The target is a four helix bundle protein from Bacteroidales.

Target sequence: MNNAIDLAFLTVKVATLKDEKAKMIVEGASLAYNIAQVTRFRSMIVELSQICNYIVYKARITGECTQGEYDLALECQRQIEECNKQIAKHETMTMVDGISLLIDMLGNLNKK

Starting nanobody, numbered sequentially along the chain: EVQLVESGGGLVQAGGSLRLSCVASGITVSLQPMAWYRQPPGNERDWVATISNLVTLYADSVKGRFTVSRDNAKNTLYLQMNSLEPEDTATYYCWDFNNDIWGQGTLVTVSS

A model of the two together, with the target as the first chain:
């Protein structure tokens, strides 16, 4: 599953499904996609933090920080902020997907 | 012993393209963050780009024009430079974060 366009398309499909088993399968795929995105962005934050840690370590030892090192650290900070925005987005969708699955499960039980 | 050897610099007209190479020995380029810096004549070294496993970072001045990559089989870091401007004139260096090792640099001259 590729990006926001694919996710939006999947969400529309779920909303129109009448087969409860098919609906739950699609909801499960959406859940897995959103969890994978959270994991990816968290791993990116780890890498960005490691880059910043190298810069801080070098600055501590040398007593200096070049403009290039400072610019790199600022770009890392900007990318971490973007990652956090994406994490919040996908965590929200994970909760929505999880609740939708539970509601569909309860609906199936209620039909009996 | 860690060595980094840059190549591919030269004279190019504005709007042109050039690809720089950095061949590494004594390290594996895919196992750590690697960077490109540049030093314009009479100025300090500026950060250009950084590549790690999940992230690729660019200075604002080169975004959309430059692409950093690496070829693990050749243990080589690349910088593809498109839409070159006279302000890109500099000696370009590759850099290894973990060992704080620089190459000798390769000169890029962009004429108007």
């Amino acid at each position: 599953m590729n990006n926001a366009i694919d996710l939006a398309f999947l969400t529309v499909k779920v909303a129109t499904l009448k087969d409860e088993k098919a609906k739950m399968i699609v909801e499960g795929a959406s859940l897995a996609y959103n969890i994978a995105q959270v994991t990816r962005f968290r791993s990116m934050i780890v890498e960005l933090s490691q880059i910043c840690n190298y810069i801080v370590y070098k600055a501590r030892i040398t007593g200096e920080c070049t403009q290039g090192e400072y610019d790199l650290a600022l770009e890392c900070q900007r990318q971490i902020e973007e990652c956090n925005k994406q994490i919040a987005k996908h965590e929200t969708m994970t909760m929505v997907d999880g609740i939708s699955l539970l509601i569909d499960m309860l609906g199936n039980l209620n039909k009996k | 012993e860690v060595q980094l050897v840059e190549s591919g610099g030269g004279l190019v007209q504005a709007g042109g393209s050039l690809r720089l190479s950095c061949v590494a020995s004594g390290i594996t380029v895919s196992l750590q963050p690697m960077a490109w810096y540049r030093q314009p004549p009479g100025n300090e070294r500026d950060w250009v780009a950084t590549i790690s496993n999940l992230v690729t970072l660019y200075a604002d001045s080169v975004k959309g024009r430059f692409t950093v990559s690496r070829d693990n089989a050749k243990n080589t870091l690349y910088l593809q430079m498109n839409s070159l401007e006279p302000e890109d004139t500099a000696t370009y260096y590759c850099w290894d974060f973990n060992n704080d090792i620089w190459g000798q640099g390769t000169l890029v001259t962009v004429s108007s």

All the structures and changes in binding described here are computed predictions, and none has been measured.

## Round 1: P33N+V55I+Y58F

P33N+V55I+Y58F in the binder is predicted to be unfavorable for binding. In CDR1, P33 has no steady partner, and N33 only grazes the target's I51. In CDR2, I55 rests against the target's M44 and L48 just as valine does, and F58 stays as peripheral to the target's E75 as tyrosine. These contacts don't explain the decline, and the starting design remains the incumbent.

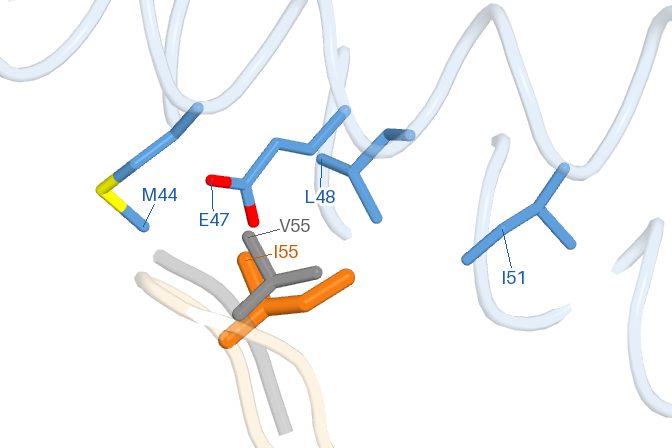
V55I beside target residues M44, E47, L48 and I51, with the old side chain gray, the new one orange and the target's residues blue. Throughout, dashed lines are the polar contacts of just the one model drawn; only those that persist from model to model count as bonds in the text.

## Round 2: L54V+D100K

With L54V+D100K, the predicted outcome is a decline in binding. The binder's L54 covers the target's S43, M44 and E47, with a backbone hydrogen bond to E47. Valine loses that bond and sits against M44 and L48 in a shifted pose. In CDR3, D100K gives up a salt bridge to the target's K58 and leans on its Y57 instead. Either loss could matter, and neither substitution is kept.

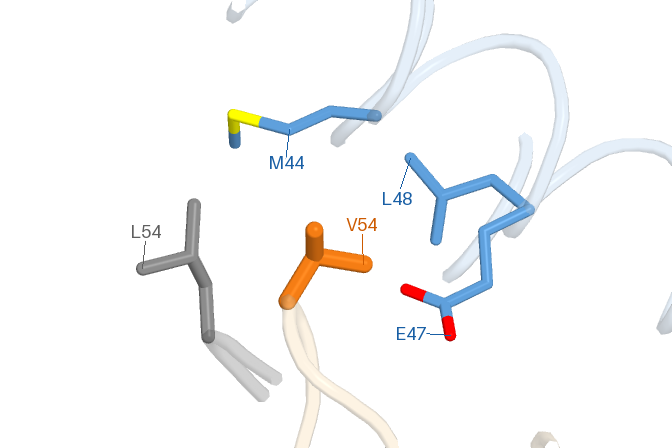
L54V near target M44, E47 and L48, with the old binder laid onto the new pose.

## Round 3: P33V+S52F+L57R

P33V+S52F+L57R probably leaves the binder holding the target far less tightly. The model cannot place it reliably, so only the old contacts offer clues. The binder's S52 hydrogen bonds to the target's E47, and phenylalanine replaces that hydroxyl with a bulky ring. L57R puts a charge where leucine meets the target's L48, E75 and Q79. Crowding or a poorly accommodated charge could be responsible.

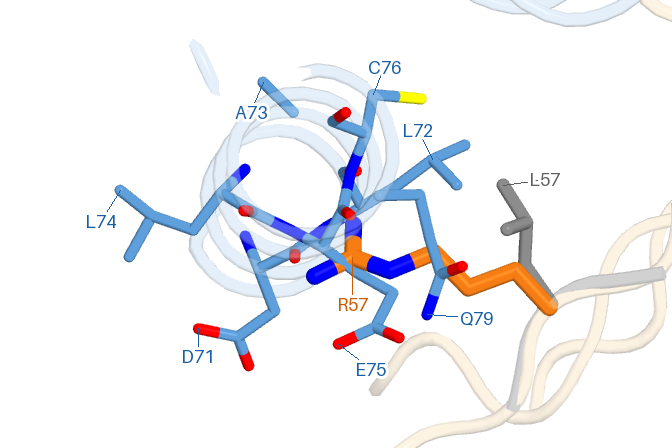
L57R laid onto the earlier pose, near target residues including L72, E75 and Q79.

## Round 4: S52H+Y58S+F97I

Carrying S52H+Y58S+F97I, the binder is predicted to fall far short of the incumbent, and no dependable pose emerges. The binder's F97 lies against I51, Y54 and L72, a hydrophobic patch on the target that isoleucine may be too small to span. Histidine also adds bulk beside the target's E47, while Y58S removes only a marginal contact.

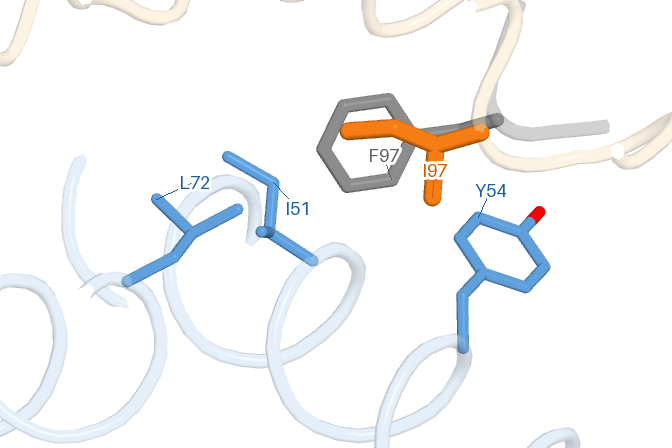
F97I with target I51, Y54 and L72.

## Round 5: T50V+N53S+L54Y

T50V+N53S+L54Y has essentially no predicted effect on binding. The binder's V50 settles against the target's I51, which threonine only brushes. S53 keeps the backbone hydrogen bond to the target's E47, a bond that needs no particular side chain. The binder's new Y54 preserves leucine's contacts and extends to the target's R40. Framework contacts are both gained and lost, and the incumbent stays.

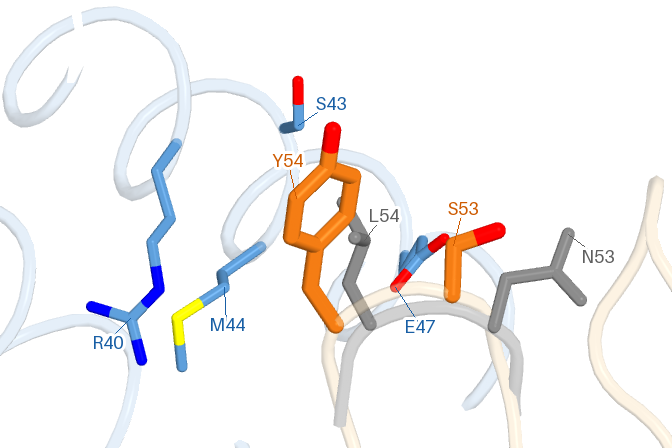
L54Y and N53S near target R40, S43, M44 and E47.

## Round 6: S52G+L54I

The binder receives S52G+L54I, and the computed outcome is about the same binding. Glycine gives up serine's hydrogen bond to the target's E47. I54 keeps its backbone bond to E47 and still covers the target's S43 and M44, while the binder's V55 now leans on E47. The serine hydroxyl therefore looks dispensable, at least in this combination. Neither substitution is carried forward.

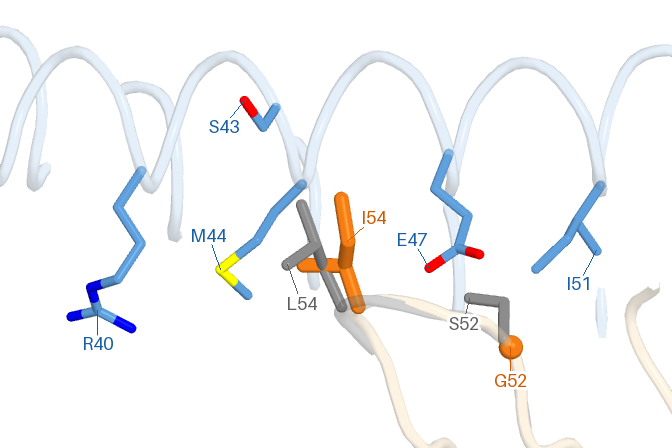
L54I and S52G near target R40, S43, M44, E47 and I51.

## Round 7: L31T+P33D+D100Q

L31T+P33D+D100Q probably leaves the binder about as tightly bound as before. Binder position 31 makes no steady contact either way. D33 gains a hydrogen bond to the target's Y54, while Q100 loses the salt bridge to the target's K58 and the binder's F97 slips off I51. The gain may offset the losses, or the salt bridge may be worth little, as exposed ones often are. The incumbent stands.

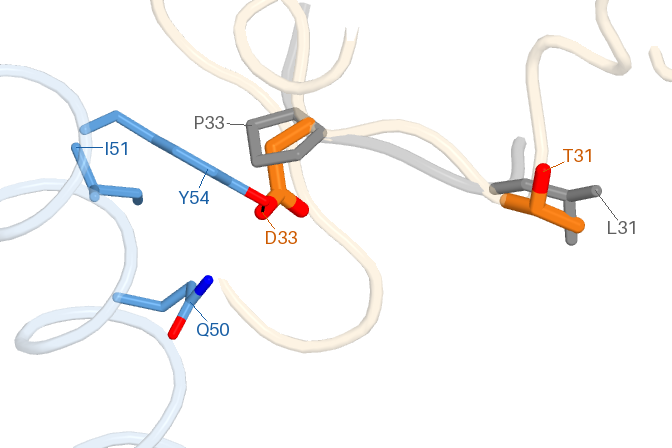
P33D and L31T with target Q50, I51 and Y54.

## Round 8: L57F+F97L+N98Y

The binder with L57F+F97L+N98Y is predicted to underperform the incumbent. F57 adds the target's L72 and C76 to leucine's contacts, and the binder's Y98 reaches the target's Y54, which asparagine does not. L97, however, keeps only that tyrosine, gaining a backbone hydrogen bond to it but losing I51 and L72. Uncovering this hydrophobic patch plausibly outweighs the new contacts, though no substitution is tested alone.

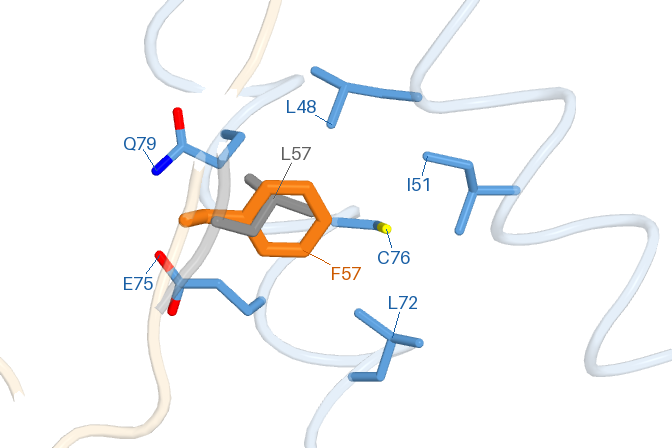
L57F among target L48, I51, L72, E75, C76 and Q79.

## Round 9: L57N+F97M+N98V

L57N+F97M+N98V is strongly unfavorable in the prediction, with no trustworthy placement on the target. Asparagine puts a short polar group where the binder's L57 meets the target's L48, and methionine replaces the rigid ring of F97 with a flexible chain. Weakening two hydrophobic contacts together is a reasonable explanation. The binder's N98 has no steady contact to lose.

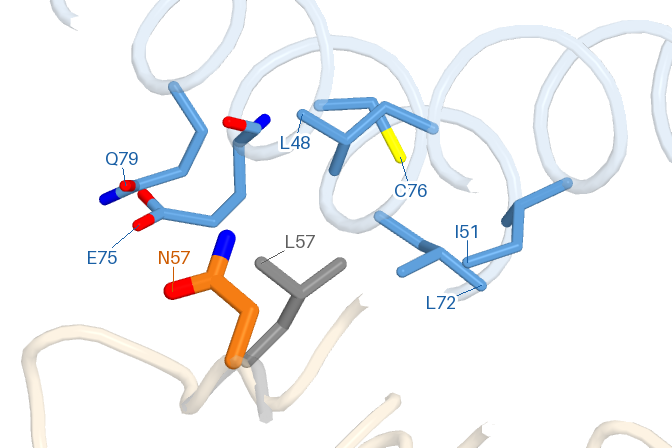
L57N laid onto the earlier pose, near target residues including L48, E75 and Q79.

## Round 10: L54V+L57W+N98R

After L54V+L57W+N98R, the predicted result is a steep decline in binding, and the pose is unresolved. Valine again shortens the side chain facing the target's S43, M44 and E47. Tryptophan may be too large for leucine's place by the target's L48, E75 and Q79, and arginine adds a positive charge to CDR3. Their contributions cannot be separated.

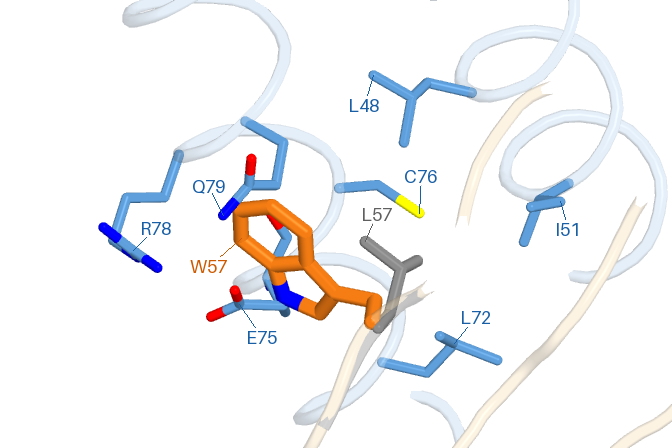
L57W laid onto the earlier pose, near target residues including L48, L72, E75 and Q79.

## Round 11: S52R+L54S+V55N

S52R+L54S+V55N is expected to leave the binder much more weakly bound, and the model settles on no convincing complex. The binder's L54 and V55 together cover the target's M44 and L48, and both become polar. Arginine could in principle pair with the target's E47, but like phenylalanine and histidine before it, it may not fit at binder position 52.

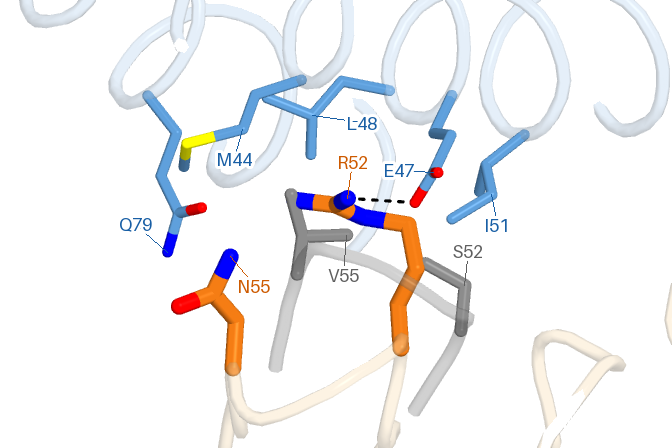
V55N and S52R with target M44, E47, L48, I51 and Q79.

## Round 12: L54Y+N98Q

With L54Y+N98Q, the binder outperforms the incumbent in predicted binding and replaces it. The binder's Y54 keeps leucine's contacts with the target's S43, M44 and E47, including the backbone bond. Q98, one methylene longer than asparagine, reaches the target's own Y54.

In the framework, Y37 and D46 gain hydrogen bonds to the target's E69 and T66, while the binder's W47 and L57 lose contact with E75. Round 5 has L54Y and both of those new bonds without a gain, which points toward Q98, although the other substitutions there cloud the comparison.

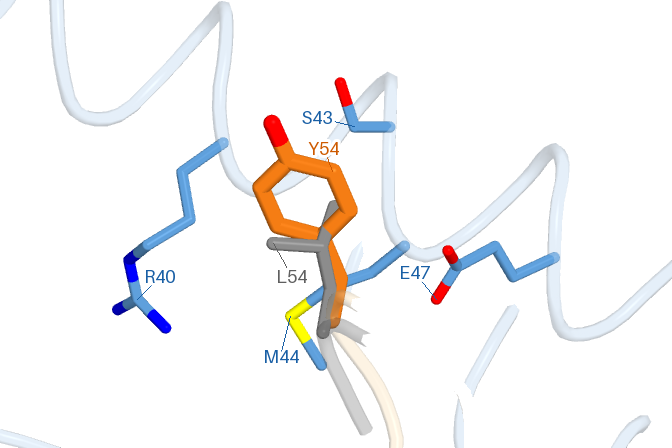
L54Y beside target R40, S43, M44 and E47.

## Round 13: N53Q+F97W+D100Q

N53Q+F97W+D100Q is computed to be favorable and gives the new incumbent. Q53 retains the backbone bond to the target's E47. W97 lies against the target's Y54, I55 and L72, giving up phenylalanine's contact with I51, and its broader ring plausibly suits this hydrophobic surface. The binder's D100 has no steady partner by this stage, so glutamine sacrifices no salt bridge and picks up the target's Y57. Framework W102 also meets the target's K58. The credit belongs to the set.

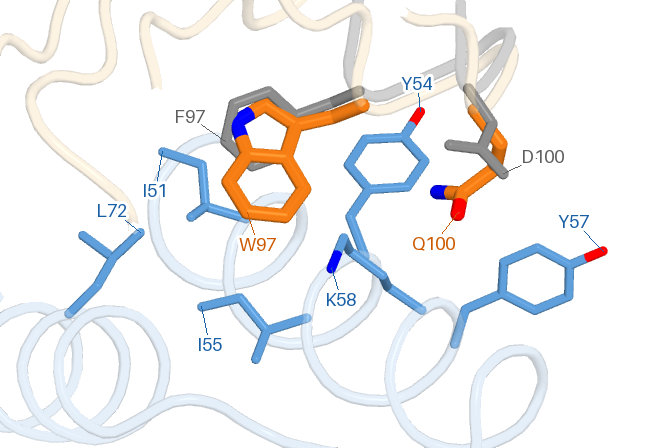
F97W and D100Q with target I51, Y54, I55, Y57, K58 and L72.

## Round 14: S52G+Q53E+Y54N

The next change is S52G+Q53E+Y54N, and predicted binding drops sharply. The binder's N54 adds a hydrogen bond to the target's E47, but the pose shifts and the binder's P33 loses its contacts with the target's I51 and Y54. E53 keeps its backbone bond while bringing a negative charge near E47. Since S52G is tolerated in round 6, the lost ring and the added charge are likelier causes.

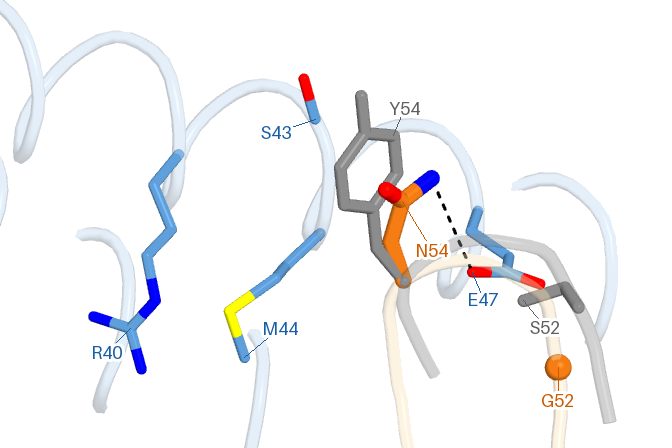
Y54N and S52G near target R40, S43, M44 and E47.

## Round 15: Y54S+L57A

Y54S+L57A probably loosens the binder's grip a great deal. S54 forms extra hydrogen bonds to the target's E47 and the backbone of M44, but the pose moves, and alanine scarcely reaches the target's L72, which the binder's L57 contacts. The new polar bonds apparently cannot make up for shrinking two large side chains.

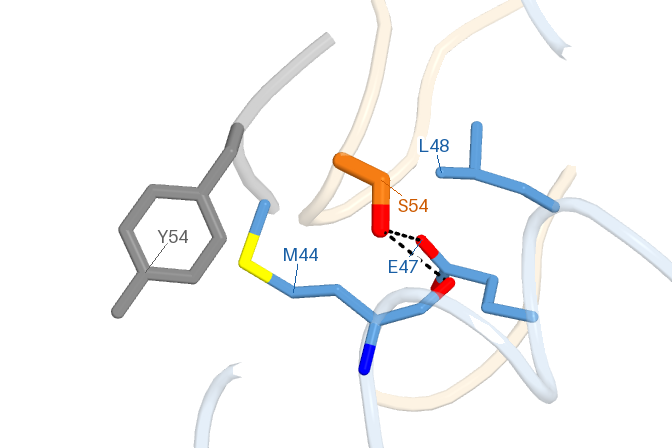
Y54S near target M44, E47 and L48, with the old binder laid onto the new pose.

## Round 16: P33L+Y54E

Bearing P33L+Y54E, the binder trails the incumbent in predicted binding. L33 keeps proline's contact with the target's I51 but loses the target's Y54. The binder's E54 occupies the same site as tyrosine, but puts a carboxylate next to the target's E47. Repulsion may explain why the binder's Q53 also loses its backbone bond to that glutamate.

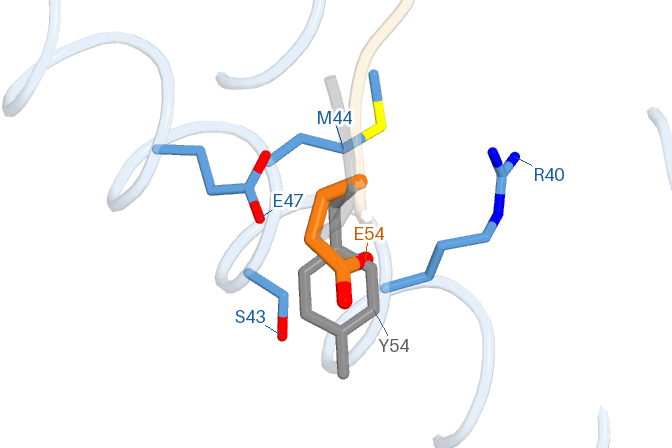
Y54E beside target R40, S43, M44 and E47.

## Round 17: Y54H+W97I

Y54H+W97I is predicted to be highly unfavorable. Histidine preserves tyrosine's contacts and adds a hydrogen bond to the target's E47. Isoleucine keeps only the target's Y54, losing I55 and L72, and the binder's Y37 lets go of the target's E69. The direct losses point to binder position 97, consistent with rounds 4, 8 and 9, though histidine may share the cost.

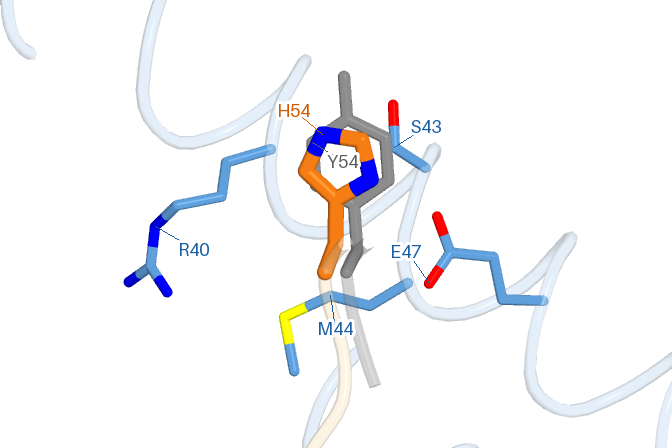
Y54H beside target R40, S43, M44 and E47.

## Round 18: P33R+V55R+Q98F

Introducing P33R+V55R+Q98F brings a large predicted decline, with no credible bound pose. Long, charged arginines replace two compact residues: P33, against the target's I51 and Y54, and V55, against its M44 and L48. Both largely hydrophobic sites probably suit arginine poorly. The effect of phenylalanine, where Q98 meets the target's Y54, cannot be judged separately.

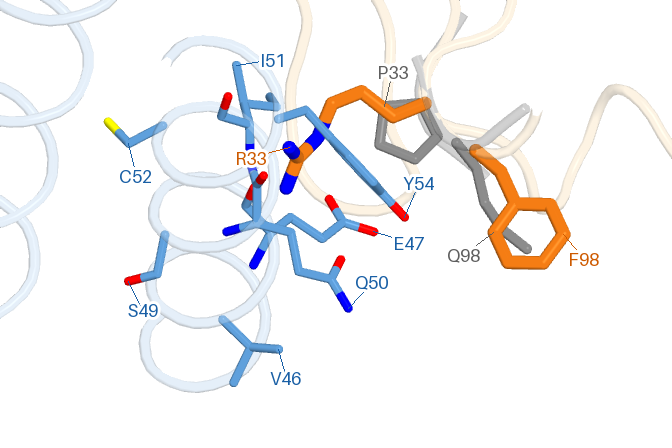
Q98F and P33R laid onto the earlier pose, near target residues including Q50, I51 and Y54.

## Round 19: S52G+Y54W+L57I

S52G+Y54W+L57I probably leaves the binder holding the target more tightly, and all three substitutions are kept. W54 retains tyrosine's contacts and backbone bond, and extends along the helix to the target's R40. Glycine drops serine's hydrogen bond to the target's E47, but the binder's V55 closes onto that residue, as in round 6. I57 touches the target's E75 as well as L72. Broader coverage of the helices is a plausible reason, though no substitution is isolated.

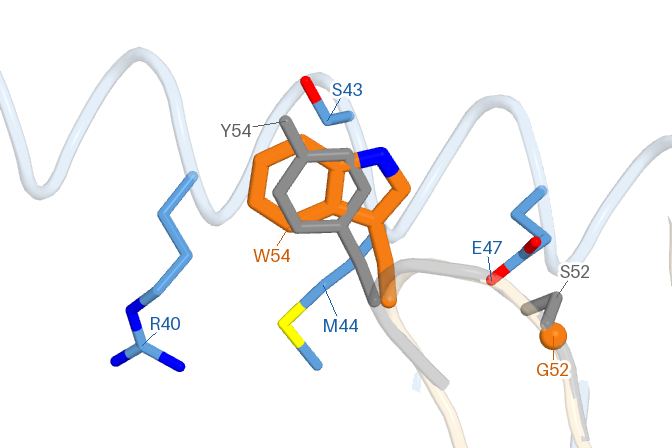
Y54W and S52G near target R40, S43, M44 and E47.

## What the predictions favor

The best design overall comes from round 19 and carries S52G+N53Q+L54W+L57I+F97W+N98Q+D100Q relative to the start. It is predicted to bind far better than the starting nanobody, with a confidently modelled interface.

Final sequence: EVQLVESGGGLVQAGGSLRLSCVASGITVSLQPMAWYRQPPGNERDWVATIGQWVTIYADSVKGRFTVSRDNAKNTLYLQMNSLEPEDTATYYCWDWQNQIWGQGTLVTVSS

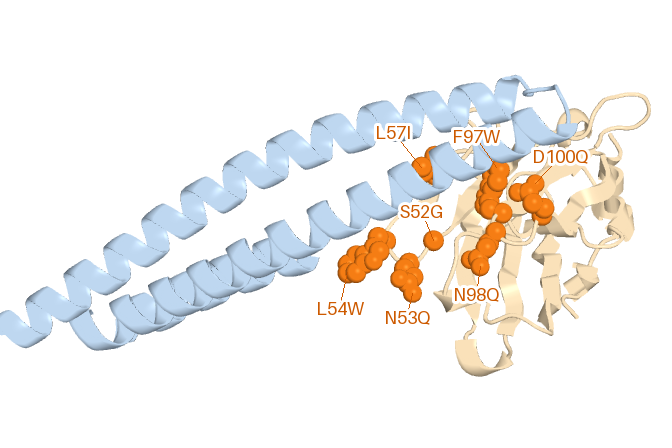
The final complex, with the target pale blue, the binder pale orange and the side chains that differ from the start as orange spheres.

The predictions favor large aromatic side chains at two binder positions: 54, lying across the target's R40, S43, M44 and E47, and 97, covering its Y54, I55 and L72. The best design has tryptophan at both. Compact nonpolar residues fill in around them, with the binder's P33 on the target's I51 and Y54, V55 on M44 and L48, and I57 on L72 and E75.

The target's E47 is held by backbone hydrogen bonds from binder positions 53 to 55, with glycine or serine accepted at 52. Neutral glutamines at binder positions 98 and 100 meet the target's Y54 and Y57, and the starting salt bridge to K58 appears unnecessary. The framework contributes too, with Y37 and D46 hydrogen bonding to the target's E69 and T66, and W47 resting on G68 and L72.

As inferences from combined substitutions, the predictions argue against bulk at binder position 52, small polar residues at 54, acidic residues beside the target's E47, polar or charged residues at 55 and 57, and a non-aromatic residue at 97. In these models, an extra hydrogen bond does not rescue a design that gives up hydrophobic coverage.